# Nanobody against a MoaD/ThiS family protein: which mutations help, and why?

The target is a MoaD/ThiS family protein from a Verrucomicrobiae bacterium, and the sequence below may be only one domain of it. Proteins of this family are typically small sulfur carriers with a ubiquitin-like fold. The binder is a nanobody, changed by one or two mutations at a time, always starting from the best design so far. Everything here, structures and outcomes alike, is computed; nothing has been tested in an assay.

Target sequence: MPQVTFSYTGQLANAAGTPEETLDLAEGALLRAALDDLASRYDGRWREMIFDDGGNVRSTVLIVLDGEQATGDKNAISLDGVRTVMLMTPIAGG

Starting nanobody: QVQLQESGGGLVQAGGSLRLSCAASGSTSIPEYMGWYRQAPGKQREFVAISVKGLLFYAGSVKGRFTISRDNAKNTVYLQMNSLEPEDTAVYYCNVYVDGDDYWGQGTQVTVSA

## The site and the starting interface

The site is a greasy strand surface with a polar rim. Target residues T9, L62, V64, M86 and M88 supply most of the strand surface. Around it lie G10 and Q11 on one side, S59 and the G67–Q69 loop elsewhere, and the P90–G93 loop.

In the starting model, the binder's CDR1 brings E32 and Y33 to G10, T9 and M88. Its CDR2 lays I50 and F57 on the strands, and its CDR3 works along Q11, P90 and I91. Framework residues help too: W104 sits on P90 and A92, F47 covers L62 and Q69, and K63 forms a salt bridge with E68.

## The acids of CDR1 and CDR3

The first variant is E32D, in CDR1. E32's side chain hydrogen-bonds to the backbone of target G10. Carrying E32D, the binder is predicted to bind the target less readily, so E32 stays. The model doesn't settle on a reliable placement for D32, so there are no new contacts to read. Aspartate keeps the charge but is shorter, so it may not reach G10 as well.

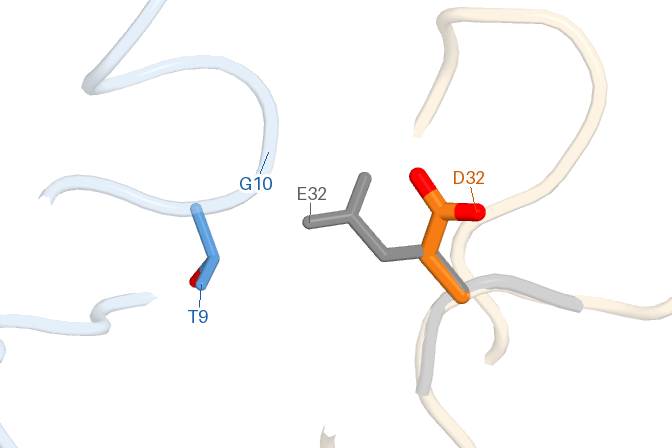
Close-up of E32D near target residues T9 and G10, with the old side chain in gray, the new one in orange and the target's residues in blue. Dashes in these pictures mark polar contacts in a single prediction; some don't hold up in repeat predictions, and the text doesn't count them.

The next variant changes two neighbors in CDR3, D101N and D102G. D101 hydrogen-bonds to target Q11, while D102 packs against P90 and its side chain hydrogen-bonds to the backbone of I91. With both mutations, the binder is expected to bind less tightly, and neither is kept. Again the modelled placement is too uncertain to read. Glycine has no side chain to replace D102's contacts, which may be part of the cause, but the pair can't be separated.

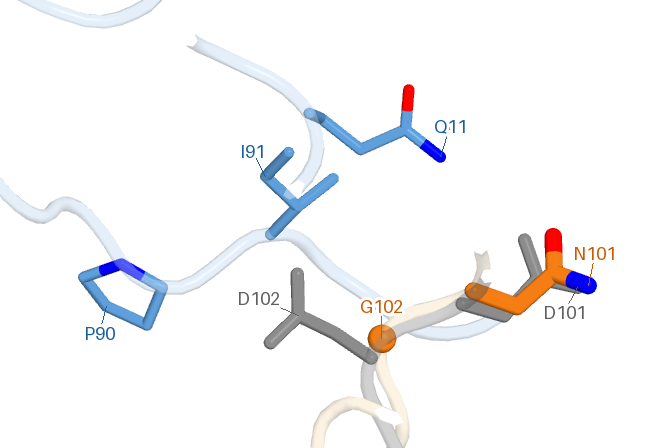
Close-up of D101N and D102G near target residues Q11, P90 and I91.

## CDR2 on the strands, CDR1 alongside

F57, in CDR2, lies across target L62, V64 and M86. The variant is F57I. With F57I in place, predicted binding rises, and this becomes the best design so far. I57 itself touches less, keeping only V64, but nearby V52 now packs on M86 and K53 hydrogen-bonds to S7. Isoleucine is still greasy but smaller, which may leave its neighbors more room.

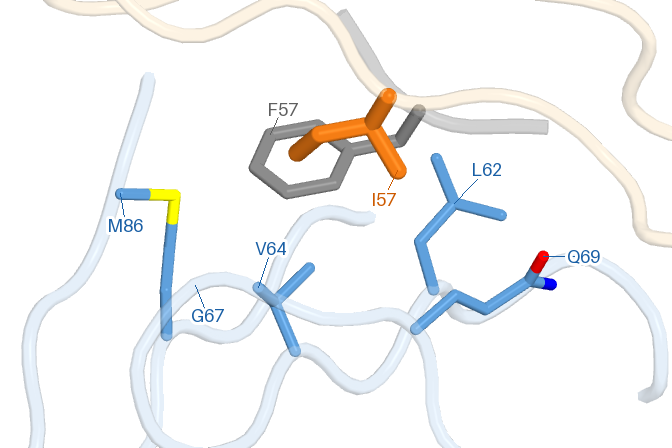
Close-up of F57I near target residues L62, V64, G67, Q69 and M86.

Back in CDR1, the next variant combines E32D with Y33S. By now E32 also packs on T9, besides its bond to G10, and Y33 covers T9, M88 and P90. Once this variant is considered, binding of the binder to the target is expected to decrease sharply relative to the best design so far, which stands. No trustworthy placement emerges for either residue. Serine is too small and polar to replace a tyrosine on a greasy patch, a likely contributor, though E32D is here as well.

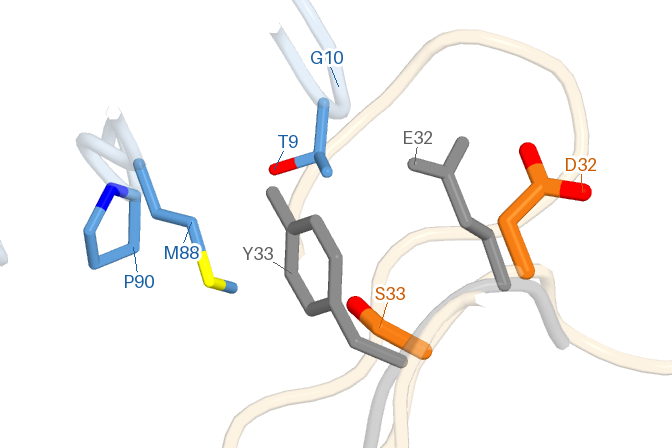
Close-up of E32D and Y33S near target residues T9, G10, M88 and P90.

L55I and A59F come next, both in CDR2. L55 only grazes target G67 and M86, and A59 only brushes Q69. The double variant is predicted to bind less strongly, so both mutations are dropped. I55 grazes the same two residues, F59 now packs on Q69, and V52 gains T9. More contact with a weaker prediction is a mismatch these contacts don't explain.

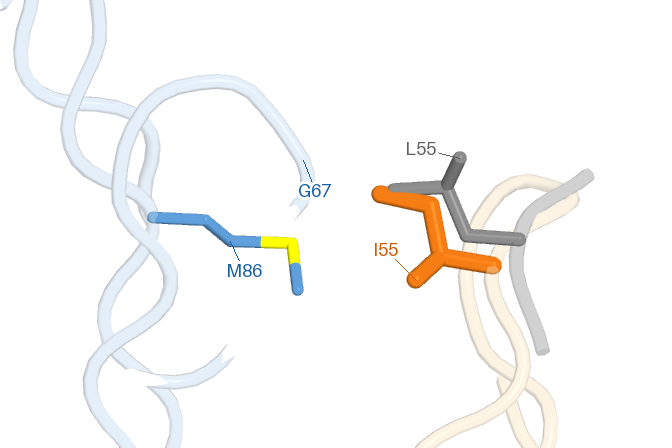
Close-up of L55I near target residues G67 and M86.

## Position 59 and the tip of CDR3

The next variant is A59N with G100D. A59 still merely brushes Q69, and G100, at the tip of CDR3, has only a marginal contact with Q11. Carrying both, the binder is predicted to bind the target more readily, and both are carried forward. N59 hydrogen-bonds to Q69, D100 makes a backbone hydrogen bond to Q11, and Y97 hydrogen-bonds to Q11 too. Polar partners plausibly suit this polar rim, but the two mutations can't be credited separately.

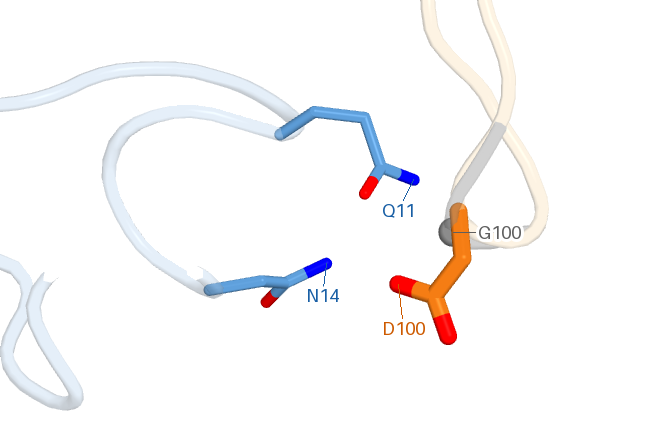
Close-up of G100D near target residues Q11 and N14.

Position 59 is then changed alone, N59W, putting a large aromatic where N59 hydrogen-bonds to Q69. With N59W, the binder is expected to bind less tightly, and N59 stays. W59 packs on Q69 and framework Q44 picks up a hydrogen bond to S59, but Y97 loses its bond to Q11. Bulk against Q69 probably doesn't make up for the lost polar contacts.

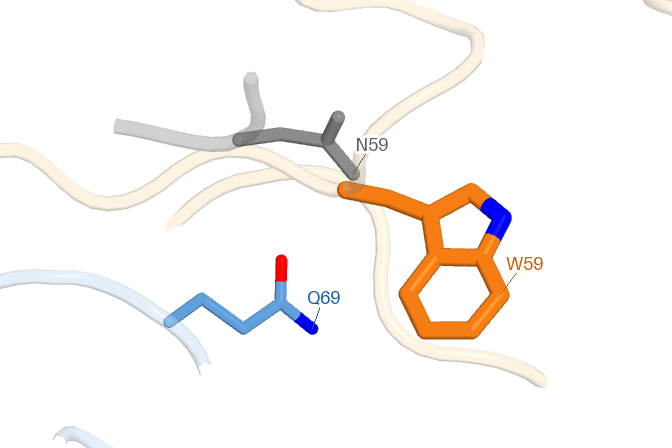
Close-up of N59W near target residue Q69.

## The CDR1 tyrosine and its CDR3 neighbor

Y33G and Y58H are tried together. Y33 packs on T9 and M88, while Y58 in CDR2 has only a fleeting contact with Q69. With both in place, predicted binding falls, and the best design so far is unchanged. G33 has no lasting contact and H58 is as marginal as Y58 was. E32 loses its bond to G10, and Y97 shifts from G10 and Q11 toward M88. Losing the aromatic at 33 is the likelier cause, though this pair alone can't prove it.

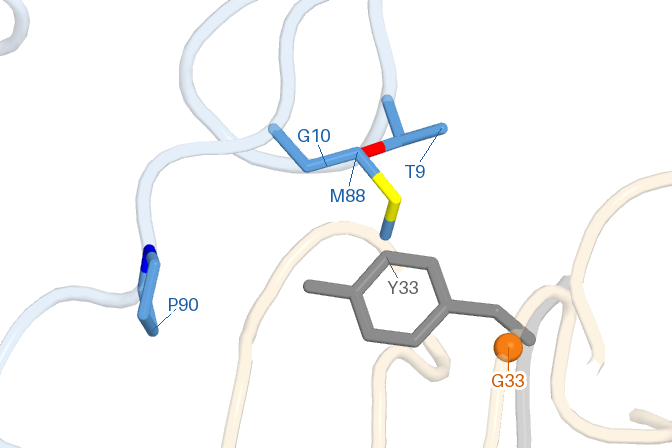
Close-up of Y33G near target residues T9, G10, M88 and P90.

D101Y follows, in CDR3, where D101 now has just a slight contact with Q11. Once this variant is considered, binding is expected to stay about level with the best design so far, which is kept. Y101 finds no lasting contact, and Y97 no longer packs on Q11. Position 101 probably contributes little in this model.

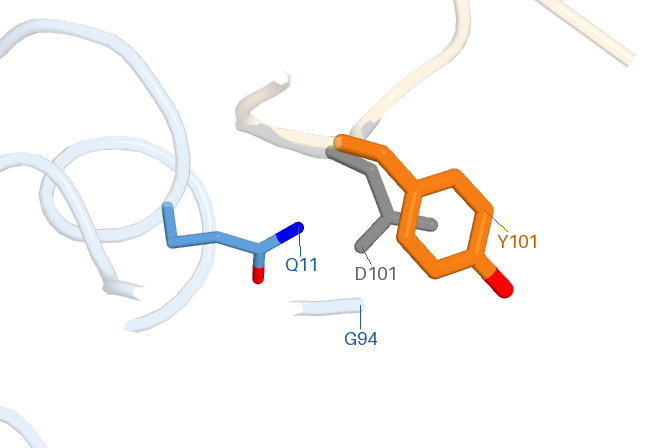
Close-up of D101Y near target residues Q11 and G94.

Y33V puts a smaller greasy side chain where the tyrosine packs on T9 and M88. The Y33V variant is predicted to bind much less strongly, so Y33 stays. V33 still packs on M88 but not T9; E32 also comes off T9, and Y97 loses its bond to Q11. Greasiness alone seems insufficient; the size of the aromatic ring likely matters.

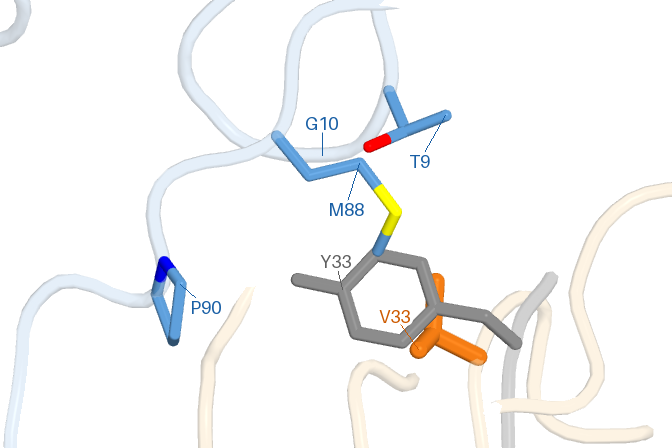
Close-up of Y33V near target residues T9, G10, M88 and P90.

## The middle of CDR2 and the residues around it

I50, in CDR2, packs on M88, and the variant is I50T. Carrying I50T, the binder is predicted to bind the target more readily, and this is the new best design so far. T50 keeps the M88 contact, Y33 now reaches P90 and I57 reaches G67, while Y97 gives up its hydrogen bond to Q11. Threonine is a little smaller and more polar, and may let its neighbors sit better.

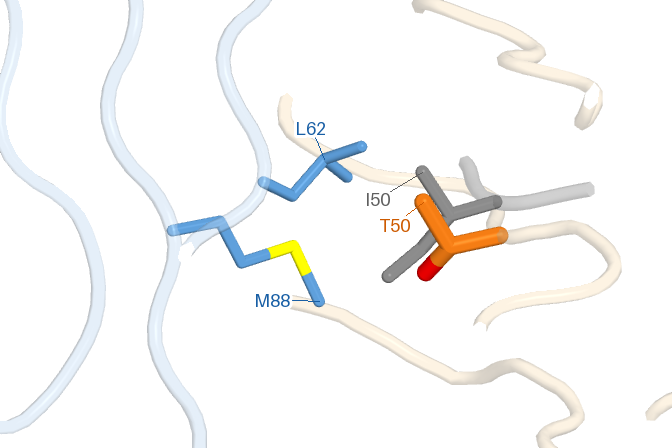
Close-up of I50T near target residues L62 and M88.

On this new background Y33G is tried alone, with Y33 covering T9, M88 and P90. With Y33G, the binder is expected to bind far less tightly, and Y33 is retained. G33 has no lasting contact; E32 leaves T9, I57 leaves G67 and D102 no longer packs on I91. A residue with no side chain can't fill the space an aromatic held, which probably accounts for much of the drop.

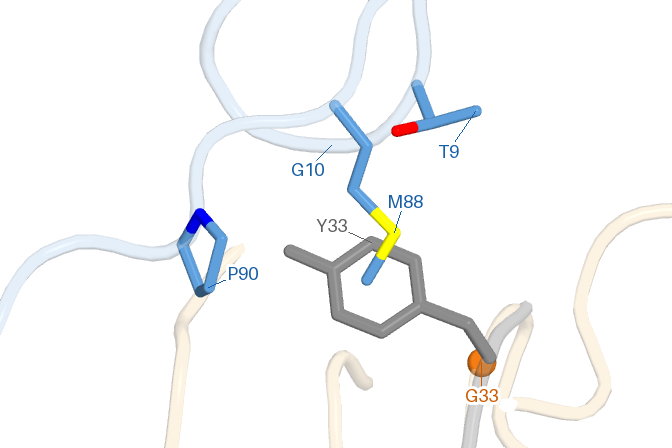
Close-up of Y33G near target residues T9, G10, M88 and P90.

Y97F removes only a hydroxyl from Y97, which packs on G10. With Y97F in place, predicted binding stays about level, and Y97 is kept. F97 packs on G10 and Q11. The hydroxyl appears dispensable here, in keeping with Y97 having no hydrogen bond to Q11 in this background.

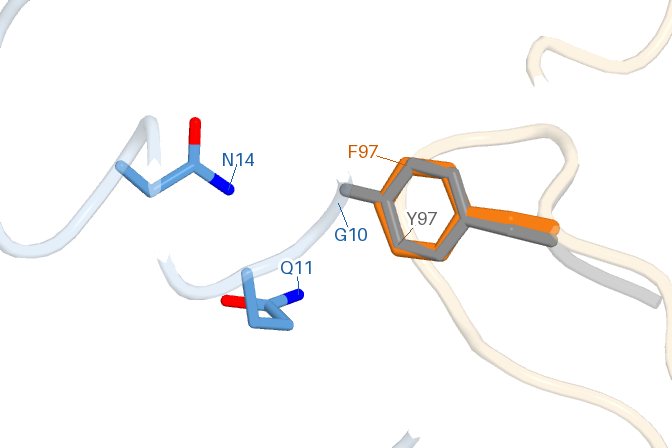
Close-up of Y97F near target residues G10, Q11 and N14.

## CDR2 and the CDR3 tip together

T50G and D100L come as a pair. T50 packs on M88, and D100 makes its backbone hydrogen bond to Q11. Once this variant is considered, binding is expected to decrease sharply relative to the best design so far, so neither is adopted. The model gives no dependable placement to read. Glycine offers M88 no side chain and leucine is a greasy choice beside polar Q11; either or both could be responsible.

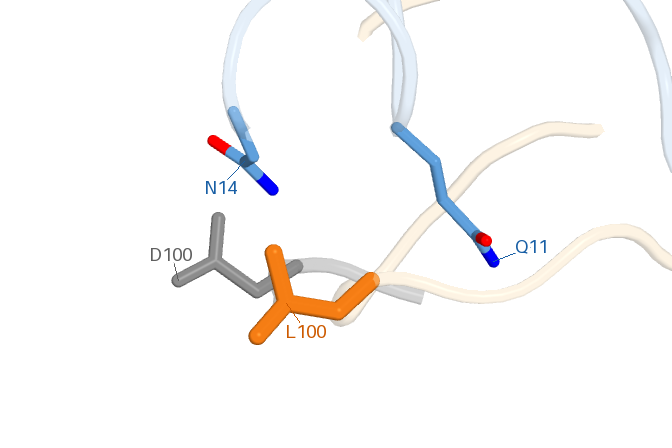
Close-up of D100L near target residues Q11 and N14.

The next pair is V52I and D100H. V52 packs on M86 and M88, and D100 is as before. This variant is predicted to bind less strongly, and both mutations are set aside. I52 packs on T9 and M86, and H100 keeps the backbone bond to Q11, but E32, Y33 and K53 all lose their packing on T9. The larger side chain at 52 may be crowding them out.

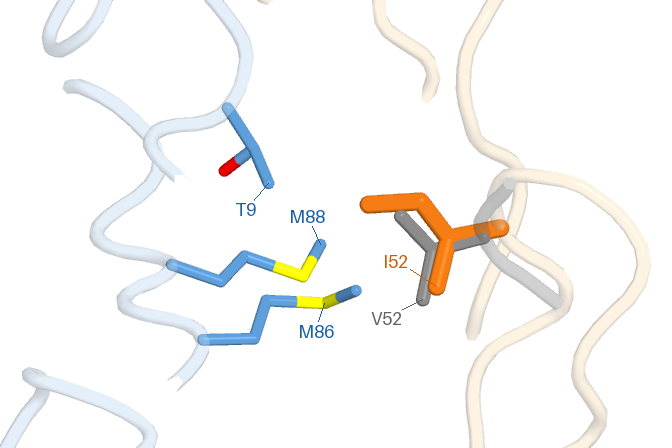
Close-up of V52I near target residues T9, M86 and M88.

V52F and D100Q put still more bulk at position 52. Carrying both, the binder is predicted to bind the target far less readily, and the best design so far stands. F52 covers T9, M86 and M88, yet E32 and Y33 come off T9, K53 loses its bond to S7, and Q100 only grazes Q11. Crowding is again a reasonable guess, with the change at 100 a possible contributor.

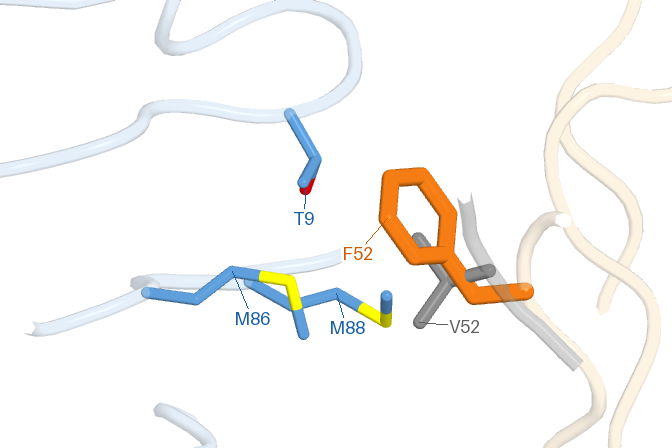
Close-up of V52F near target residues T9, M86 and M88.

The overall best is therefore the I50T variant, which carries F57I, A59N, G100D and I50T. It is predicted to bind far more strongly than the starting nanobody.

Final nanobody: QVQLQESGGGLVQAGGSLRLSCAASGSTSIPEYMGWYRQAPGKQREFVATSVKGLLIYNGSVKGRFTISRDNAKNTVYLQMNSLEPEDTAVYYCNVYVDDDDYWGQGTQVTVSA

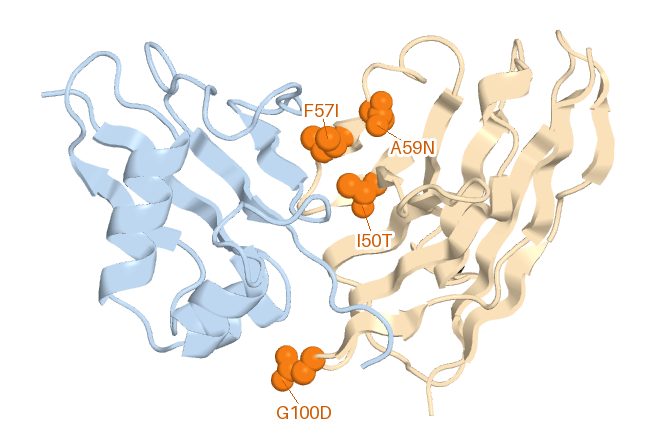
The whole final complex, with the target in pale blue, the binder in pale orange and the side chains that differ from the start as orange spheres.

## What this target wants from a binder

The predictions favor a large aromatic at position 33, resting on T9, M88 and P90: glycine, valine and serine all do worse there, although serine was only tried alongside E32D. They favor glutamate at 32, whose side chain reaches the backbone of G10; aspartate does worse even alone.

In CDR2, they favor modest side chains on the strands: threonine over isoleucine at 50, and isoleucine over phenylalanine at 57. Valine at 52 looks best left alone, though both larger replacements came with a change at 100. At 59, asparagine facing Q69 is preferred to tryptophan; its gain over alanine arrived together with G100D.

In CDR3, aspartate at 100 is a sensible choice beside Q11, but no variant isolates it. Position 97 accepts tyrosine or phenylalanine, and 101 tolerates tyrosine. D102, with its contacts to P90 and I91, is worth keeping, with the caution that its only replacement was paired with D101N.

Above all, avoid stripping the aromatic from 33, and don't assume that more bulk or more contact means better predicted binding. W59 and F52 both pack on the target, and both variants fall behind in the predictions.